Designing a minibinder against a YceI-like protein

The target is a lipid/polyisoprenoid-binding YceI-like domain-containing protein from Bacteroidota.

Target sequence: MTRFLKLSSFIVLAGFAFACGGPQGEKAQTGDAQEVSATTGDVTMTVATADSKVEWTGAKPTGQHNGTIGISEGSLMLTDGNIVGGKFTIDMNSIVDLDLTSAEDNGKLVGHLKSPDFFDAAKYPTAVFEITGATALSGNPDATHSVTGNLTMKDVTKSITFPAKVTIEGNKLKATTPEFLIDRTQWNVQYGSKTIFDNLKDKFINDEIALKIRLSAAM

Starting binder sequence: GSSSSAFQAPDDPEEDRELFMEMQRQLMEQLRANEGGDGERAERILRRMRQLRETYMERMRERAQ

Predicted complex (target, then binder):
């Protein structure tokens, strides 16, 4: 009977999602690579690359940076209005920083992100996201789908799951995501990581990178 | 600011060296702790050490120019 008194503290732990420091977003569920389903869609939507991008934010305890990465090609497959597949190539050499106005500082940051310390873009010039599933969501004003797919960065493939708002109007599709977080160490992006190193004091770089996707596509 | 930017190696060469040496020291400890263990893990640790050294040495060469 004395264990009844400890259940009340249990409720406090279960009741709240709390806002984390740094970029604010839901952590993408990350797992092993999944099988890619057959993509015999009735409709193929081709990415409009000039109107599509990945927005990123990276941080450490004392500051953050943001920028973009381009989508160089891709398609989305539909059957009866349902997402049944898609494959997107991300140009890792298109990384830009938007907040550093000094050309020297901008160049140092972008150069480090492209180096073997991070994405090693000379060796791995592209990342690829390939949809393995998309589940319709109802009652969510900010998302219409939960999207799962295999993200290949460098030599590692992992699945990620994130919410997306997908709008189809005539021959055009637009998709946006809220801000969501990925753990860079899952793809062996290790410089300054708290997961890889025990104590770097204030010199560590957050393992989580915040992403927002903007996608335009057309038949 | 250049000196406190995320994802950037420290601008001060001595701070950069200290961070690099500390990361290398910890990876060497992880390698020793893996002795007799998983060969794939040992190869990953060694690859990490080589990659960190390569980029550090490149930054040192650029600073010398």
């Amino acid at each position: 009977m004395t264990r009844f008194l400890k259940l009340s503290s249990f409720i406090v732990l279960a009741g709240f999602a709390f806002a984390c420091g740094g970029p604010q977003g839901e952590k993408a569920q990350t797992g092993d690579a999944q099988e890619v389903s057959a993509t015999t869609g009735d409709v193929t939507m081709t990415v409009a690359t000039a109107d599509s991008k990945v927005e990123w934010t990276g941080a450490k305890p004392t500051g953050q940076h943001n920028g973009t990465i381009g989508i160089s090609e891709g398609s989305l497959m539909l059957t009866d209005g349902n997402i049944v597949g898609g494959k997107f190539t991300i140009d890792m050499n298109s990384i830009v920083d938007l907040d550093l106005t000094s050309a020297e500082d901008n160049g140092k940051l972008v150069g480090h992100l492209k180096s073997p310390d991070f994405f090693d873009a000379a060796k791995y010039p592209t990342a690829v996201f390939e949809i393995t599933g998309a589940t319709a969501l109802s009652g969510n004003p900010d998302a219409t789908h939960s999207v799962t797919g295999n993200l290949t960065m460098k030599d590692v493939t992992k699945s990620i799951t994130f919410p997306a708002k997908v709008t189809i109007e005539g021959n055009k599709l637009k998709a946006t995501t809220p801000e969501f977080l990925i753990d860079r160490t899952q793809w062996n992006v290790q410089y300054g990581s708290k997961t890889i190193f025990d104590n770097l004091k204030d010199k560590f770089i957050n393992d989580e990178i915040a992403l927002k996707i903007r996608l335009s596509a057309a038949m | 600011g250049s000196s406190s930017s995320a994802f950037q190696a420290p601008d001060d060469p001595e701070e950069d060296r200290e961070l690099f040496m500390e990361m290398q020291r910890q990876l060497m400890e992880q390698l020793r702790a893996n002795e007799g263990g998983d060969g794939e893990r040992a190869e990953r640790i060694l690859r990490r050490m080589r990659q960190l050294r390569e980029t550090y040495m490149e930054r040192m060469r650029e600073r010398a120019q």

All structures and binding changes described here are computational predictions, not experimental observations.

The first variant combines L19E, M23E, L27M and L52Y, and the modelled interaction gets weaker. In the starting binder, L19, M23 and L27 on helix 1 and L52 on helix 2 together cover a largely hydrophobic patch formed by target Y191, F197, L200 and K203. The variant cannot be placed reliably on the target, so its contacts are unknown. Burying glutamates on this patch is probably costly, because charged groups must give up their surrounding water.

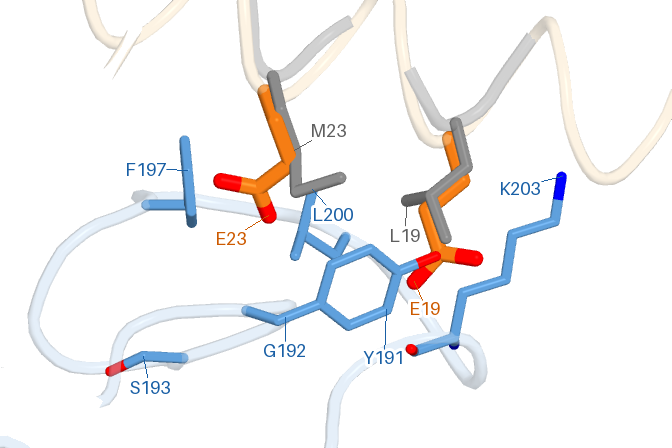
Binder M23E and L19E overlaid on the earlier pose near target Y191, F197, L200 and K203, with old side chains gray, new ones orange and target residues blue. Each close-up shows one of several predicted models, with close polar atoms joined by dashes; a bond that most other predictions lack is treated as absent in the text.

Next, S2N, Q8R, A9L and D11A alter the starting binder's N-terminal loop, weakening the modelled interaction. Originally, binder S2 has no lasting contact, Q8 rests on target L109, and the A9 backbone hydrogen-bonds to target H112. Binder D11 forms a salt bridge with target K108, although it also lies near the negative charge of target D105. Losing that bridge may matter, but there is no dependable structure of the variant to check.

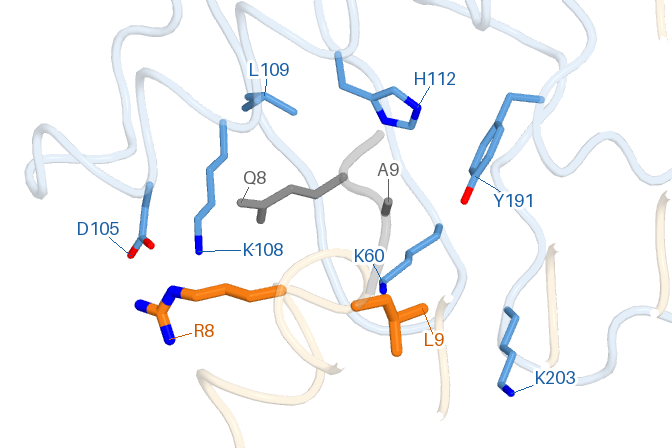
Binder Q8R and A9L on the earlier pose, beside target D105, K108, L109 and H112.

With S4D, F7M, R48S and T55L, the modelled interaction is weaker than at the start. In the binder's loop, S4 makes a backbone hydrogen bond to target K60, and F7 occupies a pocket lined by target W56, G58, L109, L113, F118 and I205. On helix 2, binder R48 and T55 hydrogen-bond to target Q190 and D117, respectively. The new pose is uncertain, and with several regions changed at once, no single mutation can be blamed.

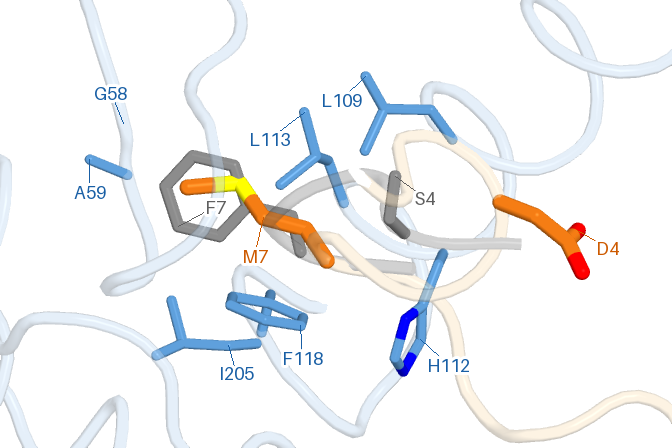
Binder F7M and S4D, with target G58, L109, H112, F118 and I205.

Pairing S5E with L27Y also weakens the modelled interaction. Binder S5, in the loop, touches and hydrogen-bonds to target H65, while binder L27 lies against target F197. Both replacements are larger and could fit these sites poorly, though the variant has no well-defined pose to confirm this.

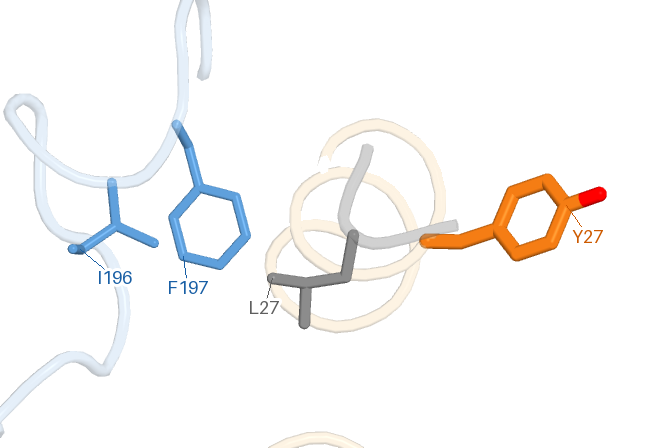
Binder L27Y superimposed on the earlier pose, next to target I196 and F197.

The combination of A6Q, F7K, Q8T and Q26H gives a weaker modelled interaction, and the starting design stays in place. Before mutation, binder A6 lies on target A59 and K60, and binder Q8 on target L109, flanking the pocket residue F7. On helix 1, binder Q26 touches target F197 and hydrogen-bonds to the backbone of target D198. The new contacts are unresolved, but a charged lysine is a likely mismatch for the hydrophobic pocket.

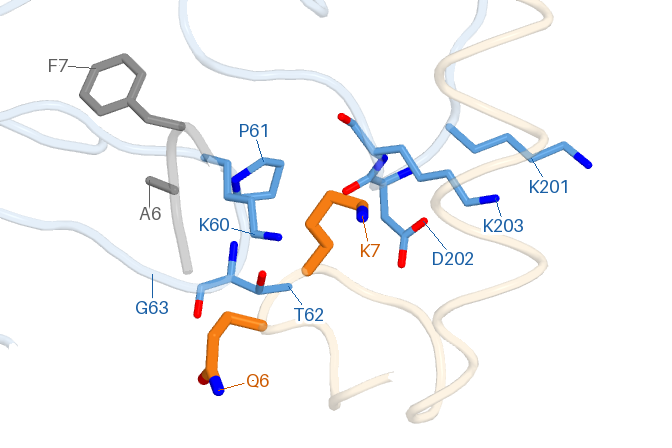
Binder F7K and A6Q on the earlier pose, with target K60, P61, T62 and K203.

The modelled interaction weakens when S2N, S4Y, L19Y and T55H are made together. Each enlarges a side chain, including binder L19, which sits against target Y191, L200 and K203, and binder T55, which sits against target P116 and D117. Crowding is a plausible cause, although no trustworthy pose emerges for this variant.

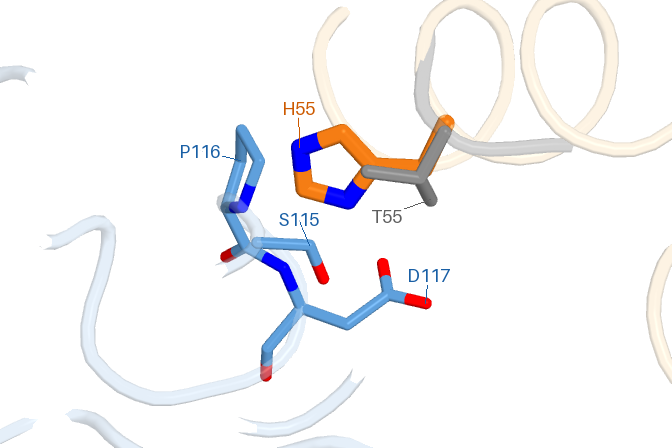
Binder T55H overlaid on the earlier pose, facing target S115, P116 and D117.

Combining F7L with Q51D makes the modelled interaction stronger, and this becomes the best design so far. Binder L7 stays in the pocket and keeps its backbone hydrogen bond to target H112, losing contact with target L113 and F118 but reaching H65. On helix 2, binder D51 still touches target P116, now with the like charge of target D120 nearby. Elsewhere, binder R47 gains a salt bridge to target D155, and binder A6 and R48 pick up target Q64 and I196, respectively. The gain could come from either mutation or from these wider adjustments.

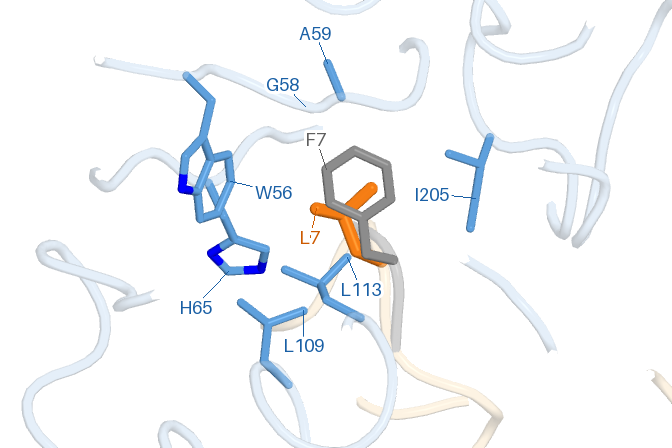
Binder F7L among target W56, G58, H65, L109 and I205.

On that background, T55A makes the modelled interaction much stronger and is carried forward. The threonine touches target S115, P116 and D117 and hydrogen-bonds to both the backbone and side chain of D117. Alanine keeps only the packing against P116 and D117, and binder L52 also loses its contact with target Y191. These losses do not explain the gain. One possibility is that a small side chain lets helix 2 settle more comfortably against the target loop. A hydrogen bond is not automatically a net benefit, since its partners could otherwise bond to water.

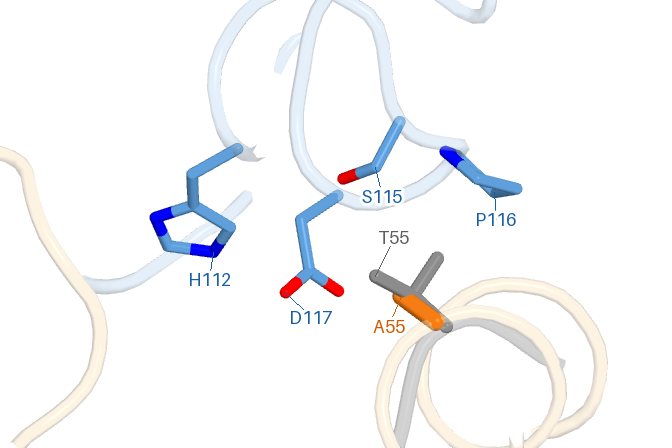
Binder T55A beside target H112, S115, P116 and D117.

Adding Q8Y, R48L, D51N and L52F strengthens the modelled interaction, and all four join the best design so far. Binder Q8, which by this stage lies along target D105, K108 and L109, gives way to a tyrosine that enters the pocket. It contacts target K60, H65, L109, L113, F118 and I205 and hydrogen-bonds to the backbone of target G58, a setting suited to an aromatic ring with a polar tip. Binder L7 shifts onto target D105, K108 and L109, so the two loop positions roughly exchange roles.

On helix 2, binder L48 still touches target Q190 but lacks the earlier hydrogen bond and the contact with target I196. Binder N51 stays on target P116 without the charge conflict with target D120, and binder F52 reaches target D117, Y191 and F197. The loop rearrangement is striking, but its contribution is not isolated.

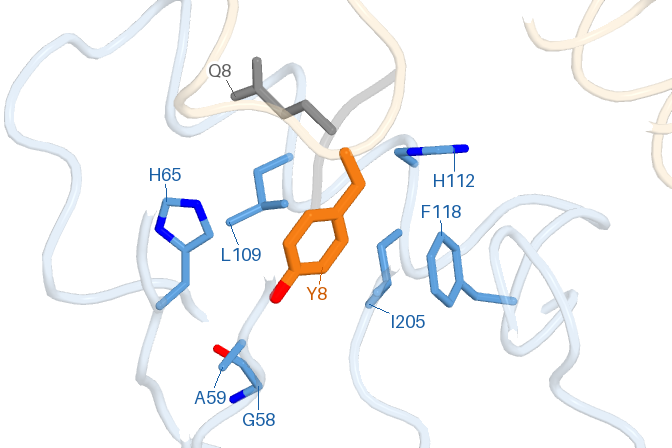
Binder Q8Y with target G58, H65, L109, F118 and I205.

L48M leaves the modelled interaction about the same, so leucine stays. Methionine keeps the contact with target Q190 and extends to I196. Binder E15 also gains a salt bridge to target K203, and binder F52 now touches target Q190. Extra contacts need not mean stronger predicted binding.

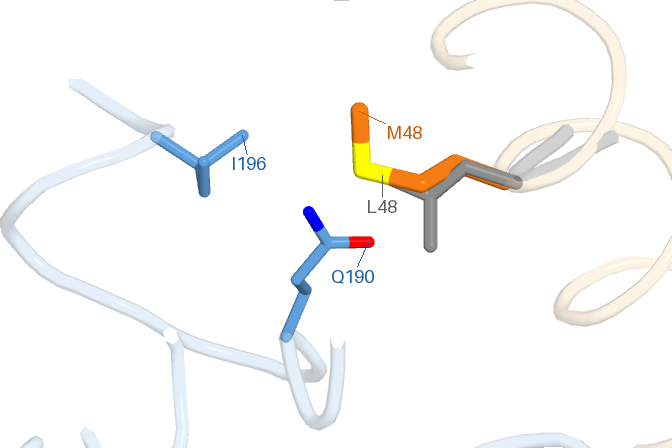
Binder L48M near target Q190 and I196.

With L7Q and D16M, the modelled interaction becomes much weaker. Binder L7 lies against target D105, K108 and L109, whereas binder D16, on helix 1, only grazes target Y191. The variant's placement is unreliable. Losing leucine's nonpolar packing seems the likelier cause, but an effect of D16M cannot be excluded.

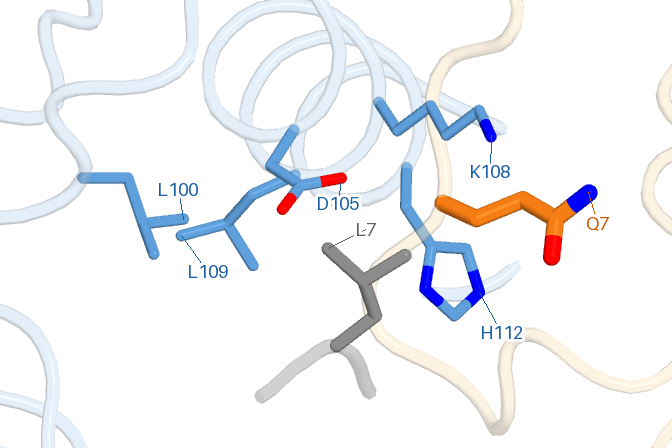
Binder L7Q on the earlier pose, near target L100, D105, K108 and L109.

L19D together with R59N sharply weakens the modelled interaction. In the best design so far, binder L19 nestles against target L200 and K203, and binder R59, on helix 2, forms a salt bridge with target D117. No clear pose is predicted for the variant, but aspartate is a poor substitute for a hydrophobic side chain, and neutral asparagine cannot form a salt bridge. Either loss could account for the result.

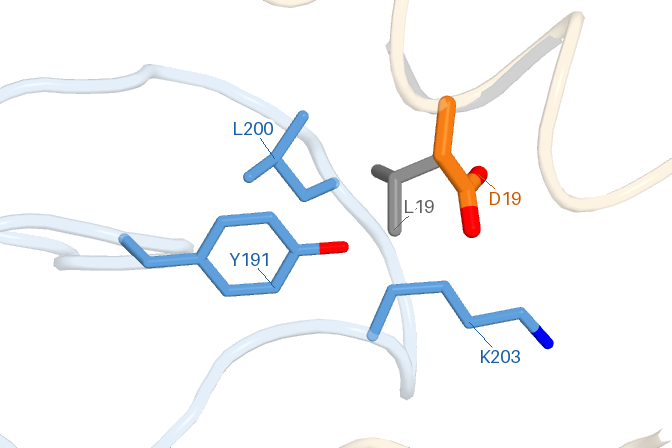
Binder L19D superimposed on the earlier pose, with target Y191, L200 and K203.

The modelled interaction is essentially unchanged by M23Q and E54H, and neither is kept. Binder Q23 preserves methionine's contacts with target Y191, F197 and L200 and adds a hydrogen bond to the backbone of target G192. On helix 2, binder H54 touches target P116 as the glutamate does, while elsewhere binder E15 gains a salt bridge to target K203. The new polar contacts may simply offset the cost of burying an amide.

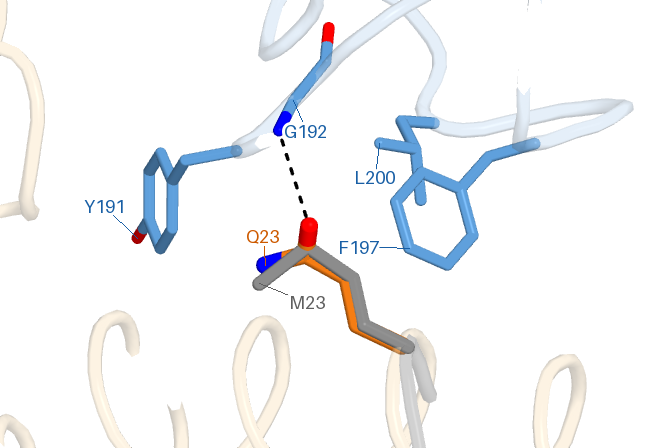
Binder M23Q among target Y191, G192, F197 and L200.

A variant carrying A9G, E15A, L48R and R59F has a much weaker modelled interaction. Beforehand, binder A9 bonds through its backbone to target H112, binder E15 just brushes target K203, and binder L48 rests on target Q190. The new contacts cannot be assigned. Glycine may loosen the loop, and R59F removes the charge that pairs with target D117. Arginine at binder position 48 is accommodated in earlier designs, making it a less obvious suspect.

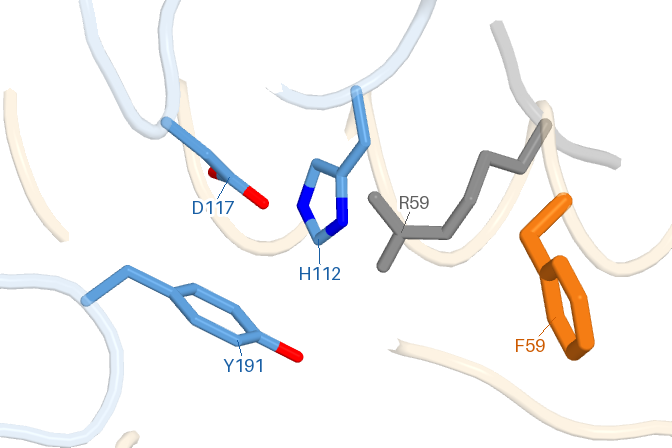
Binder R59F with target H112, D117 and Y191.

F52Y alone makes the modelled interaction weaker. Tyrosine retains the ring's contacts with target D117, Y191 and F197 and adds hydrogen bonds to the backbones of target Q190 and Y191. The contacts therefore offer no direct explanation. Perhaps these bonds do not repay the cost of removing the hydroxyl from water.

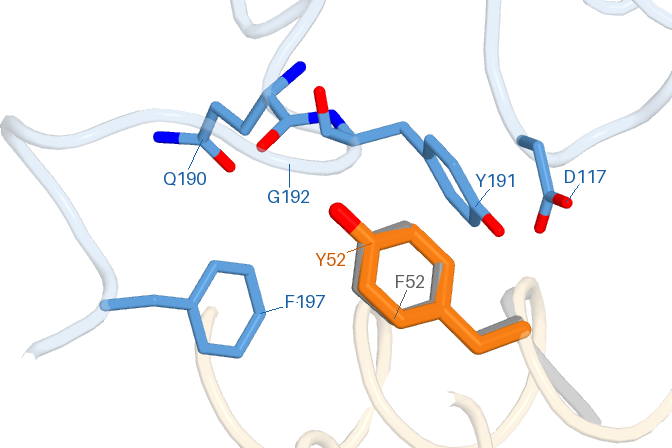
Binder F52Y beside target D117, Q190, Y191 and F197.

At the same position, F52L leaves the modelled interaction about level, and phenylalanine is retained. Leucine touches target Y191 but no longer reaches D117 or F197. Taken with the tyrosine result, this suggests that nonpolar character matters more here than an aromatic ring.

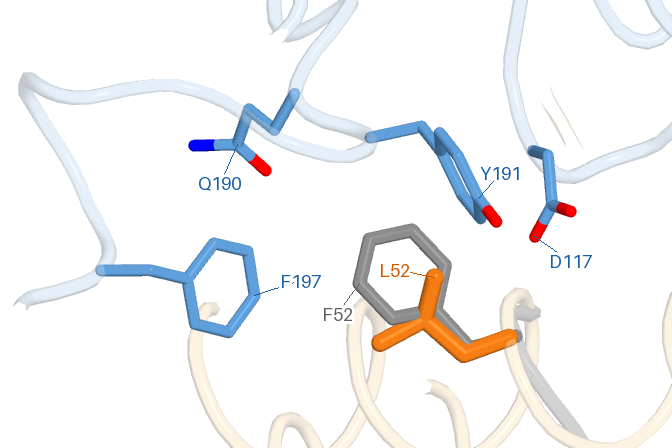
Binder F52L beside target D117, Q190, Y191 and F197.

The best design overall carries F7L, Q8Y, R48L, Q51N, L52F and T55A. Its interface is confidently predicted, and its modelled interaction is much stronger than that of the starting binder.

Final binder sequence: GSSSSALYAPDDPEEDRELFMEMQRQLMEQLRANEGGDGERAERILRLMRNFREAYMERMRERAQ

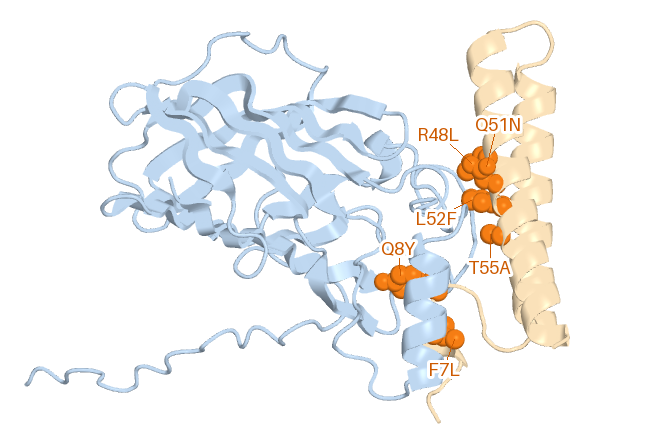
The whole final complex, with the target pale blue, the binder pale orange and side chains that differ from the start shown as orange spheres.

Against this target, the predictions favor a binder loop that fills the hydrophobic pocket around target L109, L113, F118 and I205. Binder Y8 does this, with nonpolar L7 alongside and backbone hydrogen bonds fastening the loop to target K60, H65 and H112. On helix 1, they favor hydrophobic side chains at binder positions 19 and 27 and an uncharged one, methionine or glutamine, at 23, together covering target Y191, F197 and L200.

On helix 2, the clearest predicted preference is for a small alanine at binder position 55, against target P116 and D117. Binder position 52 accepts phenylalanine or leucine but does less well with tyrosine, and position 48 accepts leucine or methionine. More tentatively, because these mutations occur only in combinations, the predictions favor keeping the salt bridges from binder D11 to target K108 and from binder R59 to target D117. With the same caution, they argue against polar or charged residues at binder position 7, acidic ones at 19 and 23, and bulky ones at 55.